Editing an antibody Fv against a DUF2384 domain-containing protein

The target is a DUF2384 domain-containing protein from a Chloroflexota bacterium. The site spans helices and loops, and mixes many arginines with small residues and a few larger hydrophobic side chains.

Target sequence: MTVASPYADEVRRVRALGIETGDIARATGAAMATVTSWIRSERRPSAGYRDRLMDLVAIVDRLATTMDEAYVPLWLNKPIPALGDERPLIAIRKGRYRDVSRLVAELENSSFA

Starting Fv: VH: EVKLHQSGAELVNPGASVKISCKAPGYSITEYFIEWVKQRPGHGLEWIGEIDPEYGFTNYNEKFKDKATFTADTSSNTAYMQLSSLTSDDSAVYYCAKGGEFYWGQGTTVTVSS VL: DIELTQSPSSMYASLGERVTITCKASQDIEEFLNWFQQKPGKSPKTLIYHADVLADGVPSRFSGSGSGQDYSLIISSLEFEDMGIYYCLQEYSNPFTFGGGTKLELK

Folding the sequences together gives this model.
């Protein structure tokens, strides 16, 4: 019996929003097989991968309340001028969570204007 | 930038073992996997395998599973690769690298004497 | 094992020339491909990861592209310091595998 991991639950949850396993690998820097092992609760993510995973989860959750869920994966993969033409997934991988978070906050504020 | 520092060159006899160290002064090795790569002149680059230093999990290229053994000591922030039963085919430069981006160590030359 | 076939195995090019090096995978590797440069006596240096992401500190004349099985490294305007051997690596599945290398020499 595999004990449920909170990281496995988080990975499965963001995948249900349309975030592919490959996008999770891109954002965390982990290999495809490694992300799959998290989904299956076979392994726990090491500290650096774990931090990036949780950054991705936080951004996805906020975007899902701000835009159409179908657009969230597209947004995460598009170069954005405010990020220096970096894709948000790659910015997260590079440890630039705060930059991405600020951009999401701007989107959130615009949604109520 | 991530920098990895490897132990120095080794000149060893056939049949012996050697242990190569890989130290990460700029980050905790528990954060990411450490990759190990072999390079022989004229033979390109070969992935030997990887270790998750936090949990001790390893993945070996089947070609090297009876040759290489990975360990890590998180208290010294150092990963190790031991090569056993050395032959002339094991004479090579060996690299460690950070998983994902492959930020490389400087390499360790192992020469197995004839 | 996934095979990576680099082309050409060696080439000559002039300063300022646009250079393209290719890497073909034996199956779809979903952009899990890295490019490295190695100069004589040095360790490899990462240029590109995930097919098209420029590594920190790498000059913007380097770029990567491709999808599926077909990938390219592009040097938009060759400089003297770009001479060396270029390798691709797939990180899609274990064992990770390298291309055979492309030696780039000044014409």

All structures and binding outcomes here come from computational prediction, and none is measured. Numbering runs sequentially along each chain, and antibody residues are marked VH or VL. Each trial is compared with the parent sequence, meaning the best design so far.

At the start, VH mainly covers target R43 to R50, while VL meets target residues from G22 to M32 and from R87 to R93.

1. For VH F57D with VH G100L, predicted binding is about unchanged. The aspartate in CDR-H2 lies against target R43 as the phenylalanine does, suggesting that a ring is dispensable there. In CDR-H3, glycine only grazes target G29 and R93, and leucine adds just a glancing contact with target Y49. Neither edit is kept.

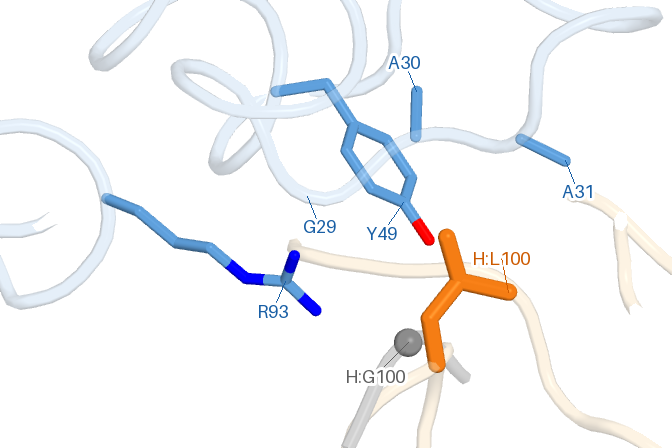
VH G100L near target G29, Y49 and R93, with the old side chain gray, the new one orange and target residues blue. In every panel, a dashed line is a polar contact in that particular model; the text follows the consensus of the predictions, so the two can differ.

2. The variant with VH F33N, VH F57I and VL Y92K gets a computed verdict of detrimental. The asparagine in CDR-H1 keeps the backbone hydrogen bond to target Y49 but gives up the packing against it. Isoleucine still meets target R43, and lysine still meets target M32. The lost packing is a plausible cause, though it is not isolated. The parent sequence stays.

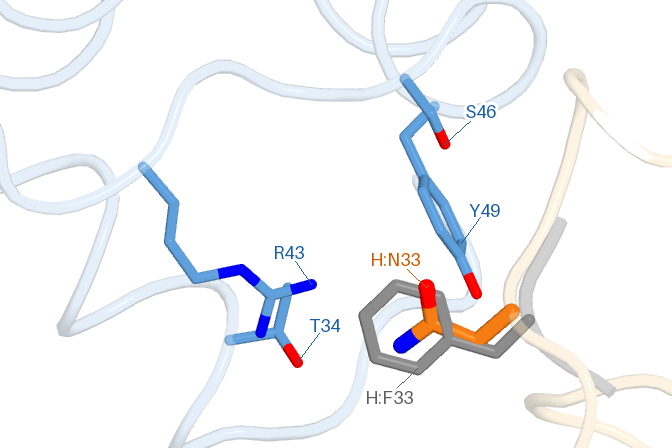
VH F33N beside target T34, S46 and Y49.

3. With VH E54Q, VL D52S and VL Y92W in place, the binder is predicted to fall far below the parent sequence, which stays. No reliable pose emerges, so only the old contacts can be read. VH E54 pairs with target R50 and hydrogen-bonds to the target A47 backbone, VL D52 pairs with target R87, and VL Y92 rests on target M32. Removing two acids that face arginines may be costly, as may the bulkier tryptophan.

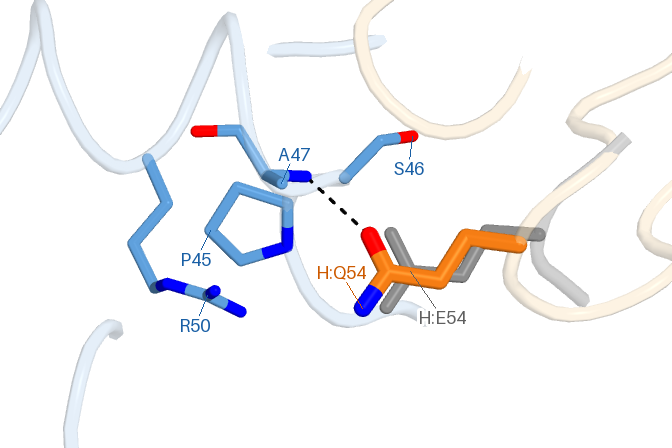
VH E54Q with target S46, A47 and R50.

4. The model says VH G100L, VL E91D and VL N94L together strengthen the interface. VH L100 packs against target A30 and A31, where glycine offers no side chain. VL L94 reaches target A33, whereas the asparagine has no steady contact. Either acid at VL 91 only brushes target A31. Covering alanines with leucines plausibly helps, but VH G100L brings no gain in trial 1, so context seems to matter. All three edits enter the parent sequence.

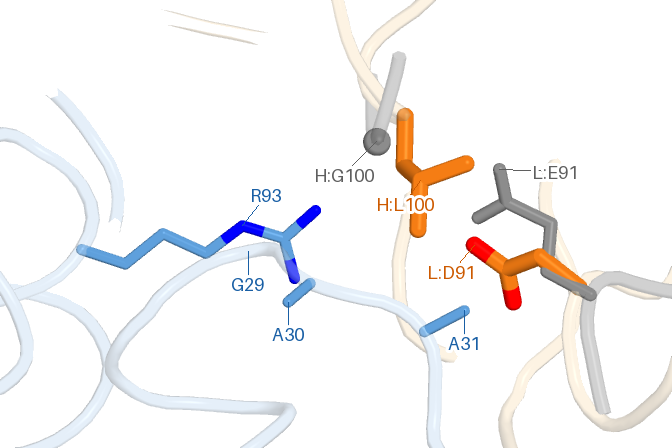
VH G100L and VL E91D around target G29, A30 and A31.

5. The binder bearing VH F57M, VH L100I and VL Y49F badly underperforms the parent sequence in the prediction and is dropped. Methionine loses hold of target R43, and isoleucine leaves target A30 and A31, while framework residue VL F49 still lies against target R93. Hydrogen bonds also vanish from VH F33 to target Y49, and from VH T58 and VH N59 to target R43. The damage appears concentrated on the VH side.

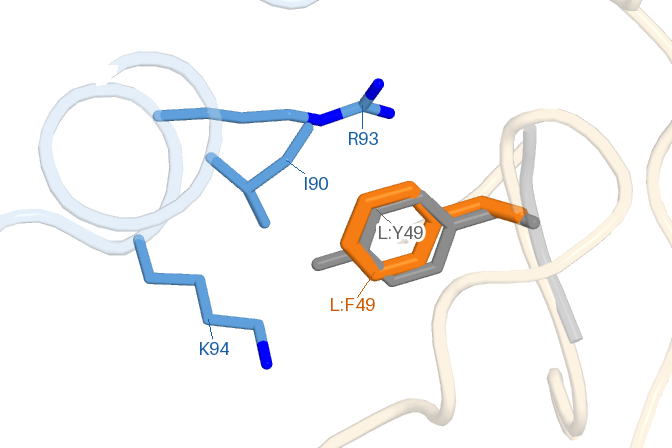
VL Y49F beside target I90, R93 and K94.

6. The VH Y55N and VL Y49E substitutions sharply reduce predicted affinity and are not kept. Asparagine stays against target R44 and hydrogen-bonds to it, but loses the tyrosine's bond to target R50. Glutamate replaces ring packing on target R93 with a salt bridge. Elsewhere, VH F33 loses its bond to target Y49, and VL F32 comes off target R26. The new polar contacts apparently cannot cover these losses.

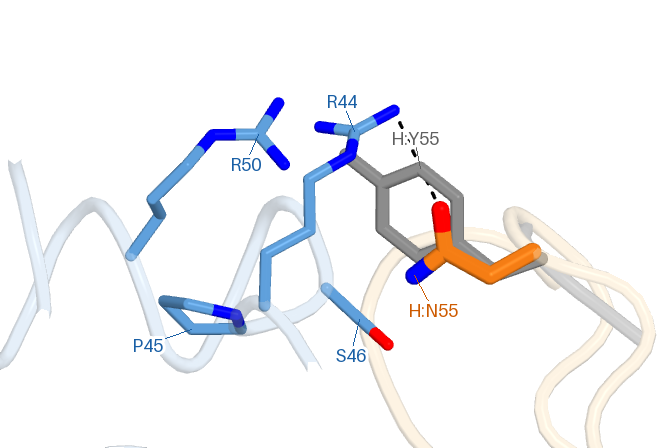
VH Y55N with target R44, P45 and R50.

7. For VH Y32F with VL D56N, computed binding shows no clear shift. Phenylalanine keeps the packing on target G48 and Y49, and leans on target R52 instead of hydrogen-bonding to it, so the hydroxyl looks optional. VL 56 has no lasting target contact in either form. The parent sequence is unchanged.

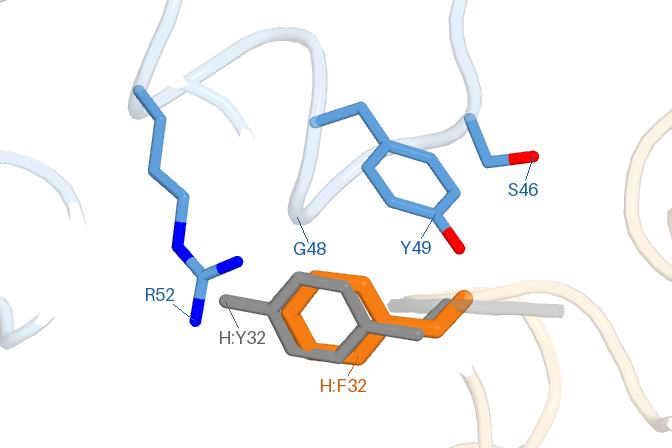
VH Y32F next to target G48, Y49 and R52.

8. The variant with VH Y32S, VH E54W and VL H50D is predicted to be strongly detrimental and is set aside. Serine gives up the packing on target G48 and Y49 and the bond to target R52. Tryptophan still touches target S46 but loses the polar contacts with target A47 and R50, and VH Y55 also loses its bond to that arginine. VL D50 trades a hydrogen bond to target R26 for salt bridges with target R26 and R87, which seemingly cannot compensate.

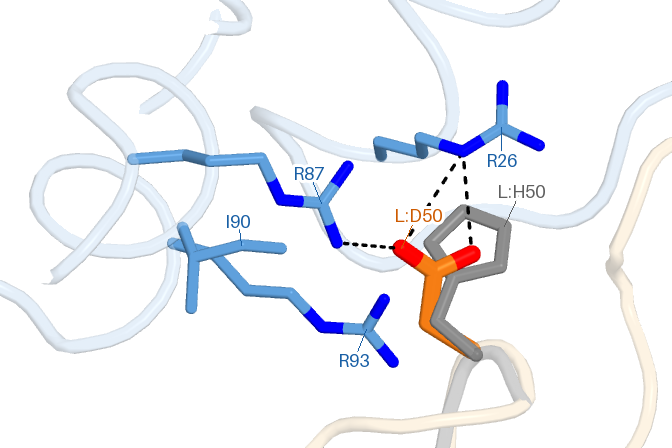
VL H50D among target R26, R87, I90 and R93.

9. With VH F33P, VH F57D and VH L100S in place, the modelled binder appears to match the parent sequence. Proline has no backbone NH and loses the hydrogen bond to target Y49, yet keeps the packing. Aspartate again rests on target R43, while serine releases target A30 and A31. Backbone bonds form from VL D91 and VL Y92 to target M32 and A33, and one between VH T30 and target A47 disappears. Gains and losses may cancel, and nothing is carried forward.

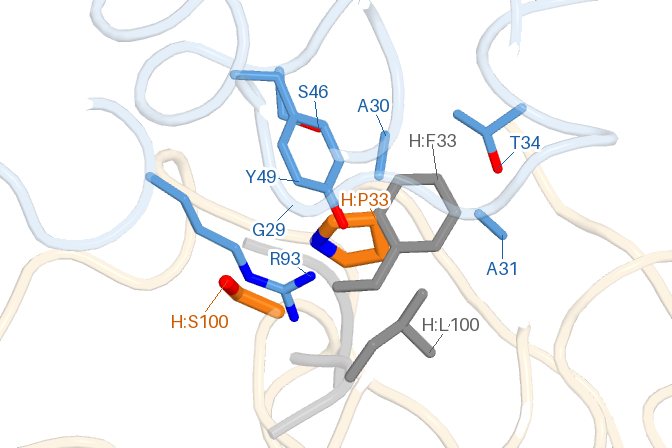
VH L100S and VH F33P with target G29, A30, A31 and Y49.

10. The model says VH L100F, VL F32Y and VL D56Q greatly weaken the interface, so the parent sequence stays. The variant cannot be placed with confidence. In the parent sequence, VH L100 covers target A30 and A31, VL F32 fits against target G22, A25, R26 and M32, and VL D56 has no stable partner. Crowding by the larger side chains is possible, but there are no new contacts to confirm it.

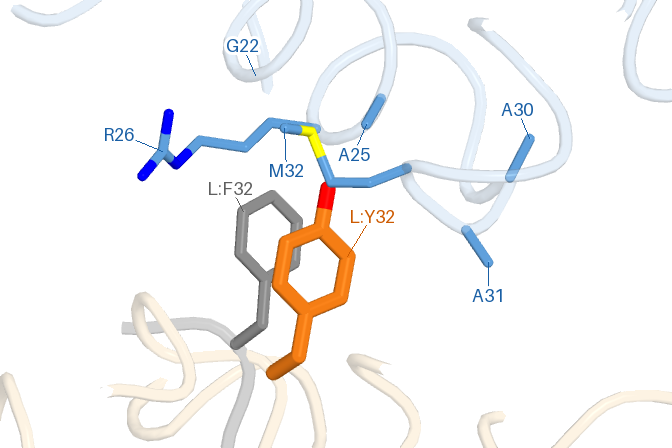
VL F32Y with target G22, A25, R26 and M32.

11. The binder bearing VH F33Y, VL V53S and VL Y92K is predicted to perform far worse than the parent sequence and is discarded. Tyrosine packs against target T34 as well as Y49 but loses the backbone bond. Serine only skims target I90, and lysine only skims target M32, both of which the old side chains pack against. Loosening two hydrophobic contacts at once may explain much of the drop.

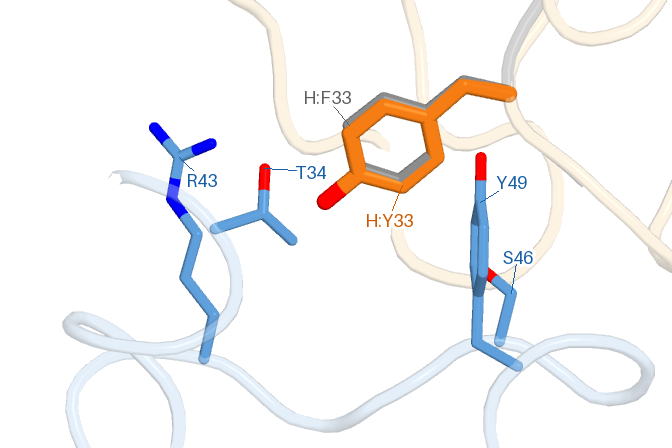
VH F33Y near target T34, S46 and Y49.

12. The VH Y32K and VL Y49R substitutions greatly reduce expected affinity, and neither is kept. There is no trustworthy pose to inspect. The original tyrosines contact target G48, Y49 and R52 from VH, and target R93 from VL. Both edits would put a positive charge near an arginine, so repulsion and lost ring packing are reasonable guesses.

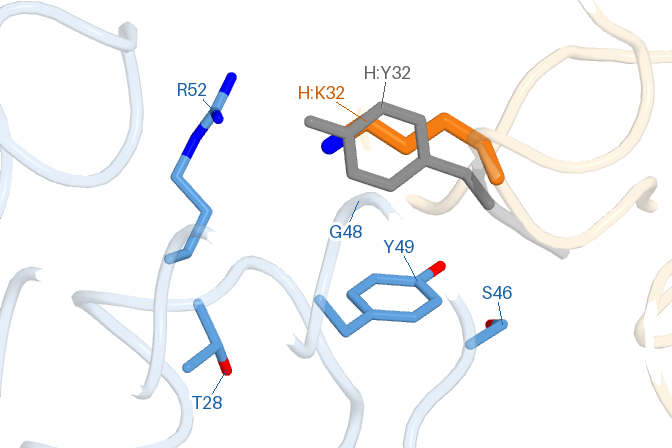
VH Y32K, laid onto the earlier design's pose, near target G48, Y49 and R52.

13. For VH N59Y, VL H50W and VL V53D, predicted binding moves steeply downward. Tyrosine loses the asparagine's hydrogen bond to target R43. Tryptophan spreads over target R26, I90 and R93 but drops the histidine's bond to target R26. Aspartate stays on target I90 and adds a salt bridge with target R87. VH E101 gains packing on target R93, while binder backbone bonds to target R26, R43 and Y49 disappear. The added bulk may disturb the fit, and the parent sequence stays.

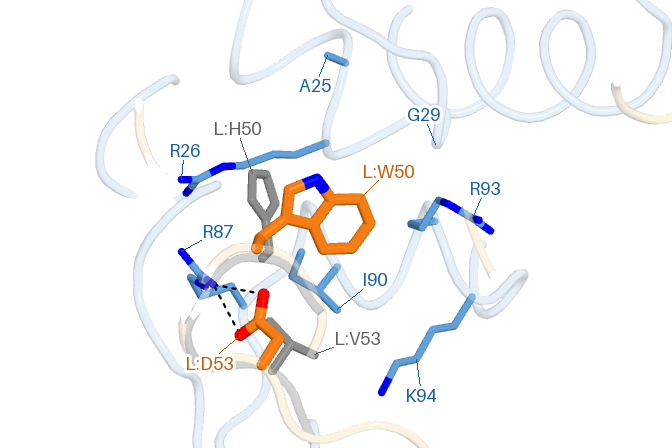
VL H50W and VL V53D among target R26, R87, I90 and R93.

14. The variant with VH F33P and VH G99R gets a computed verdict of beneficial. Glycine hardly reaches target Y49, whereas arginine hydrogen-bonds to the target G29 backbone. Proline again keeps the packing on target Y49 without the backbone bond. VH E50 gains a salt bridge with target R43 as VH T58 and VH N59 release it, and VH L100 and VL D91 settle against target G29 and A31, respectively. The arginine may suit this basic site because its partner is backbone, though neither edit is tested alone. Both enter the parent sequence.

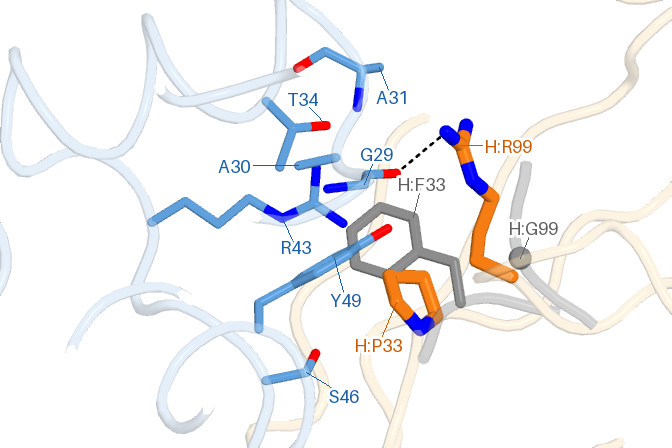
VH F33P and VH G99R with target G29, A31, R43 and Y49.

15. With VH Y32F, VH F57E and VH R99D in place, the modelled binder appears to underperform the parent sequence, which stays. Phenylalanine behaves as in trial 7, and glutamate remains on target R43 while pairing with target R44. Aspartate leaves the target G29 backbone to bond and pack with target Y49. Target R43 returns from VH E50 to VH T58 and VH N59. This partial reversal of trial 14 points to VH 99, without isolating it.

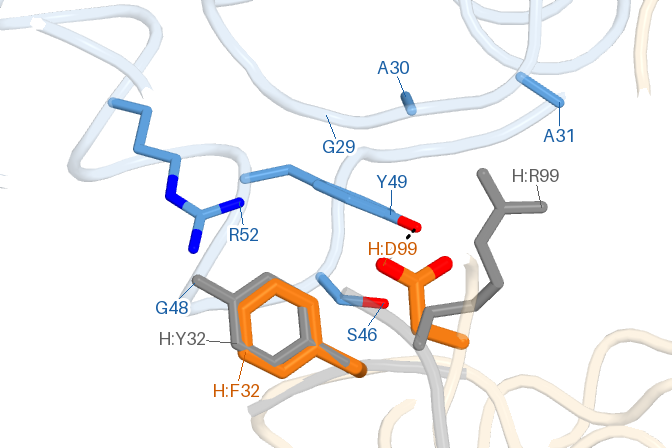
VH Y32F and VH R99D near target G29, G48, Y49 and R52.

The best design comes from trial 14 and is predicted to bind far better than the start, with a confidently modelled interface. It carries VH F33P, VH G99R, VH G100L, VL E91D and VL N94L.

Final Fv: VH: EVKLHQSGAELVNPGASVKISCKAPGYSITEYPIEWVKQRPGHGLEWIGEIDPEYGFTNYNEKFKDKATFTADTSSNTAYMQLSSLTSDDSAVYYCAKRLEFYWGQGTTVTVSS VL: DIELTQSPSSMYASLGERVTITCKASQDIEEFLNWFQQKPGKSPKTLIYHADVLADGVPSRFSGSGSGQDYSLIISSLEFEDMGIYYCLQDYSLPFTFGGGTKLELK

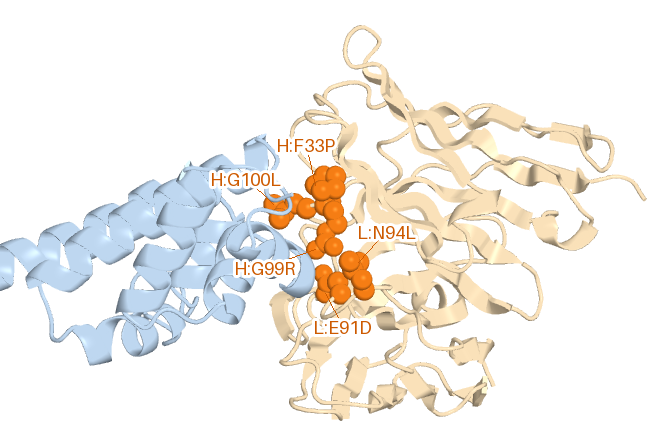
The final complex, with the target pale blue, the binder pale orange and side chains that differ from the start as orange spheres.

The predictions favor a binder that meets this target's arginines with well-placed acids: VH E50 and VH D52 at target R43, VH E54 at target R50, VL E31 at target R26, and VL D52 at target R87. They also favor close coverage of target G29 to A33, through arginine at VH 99, leucines at VH 100 and VL 94, and backbone bonds from VL 91 and VL 92.

The favored packing comes from aromatic rings at VH 32, VH 55, VL 32, VL 49 and VL 92, valine at VL 53, and proline or phenylalanine at VH 33. VH 57 tolerates aspartate, and VH 32 can do without its hydroxyl. Because the edits come in groups, the cautions are tentative, but the predictions disfavor removing paired acids, putting positive charges beside target arginines, enlarging VL F32 or VL H50, and sacrificing existing packing or hydrogen bonds for an extra salt bridge.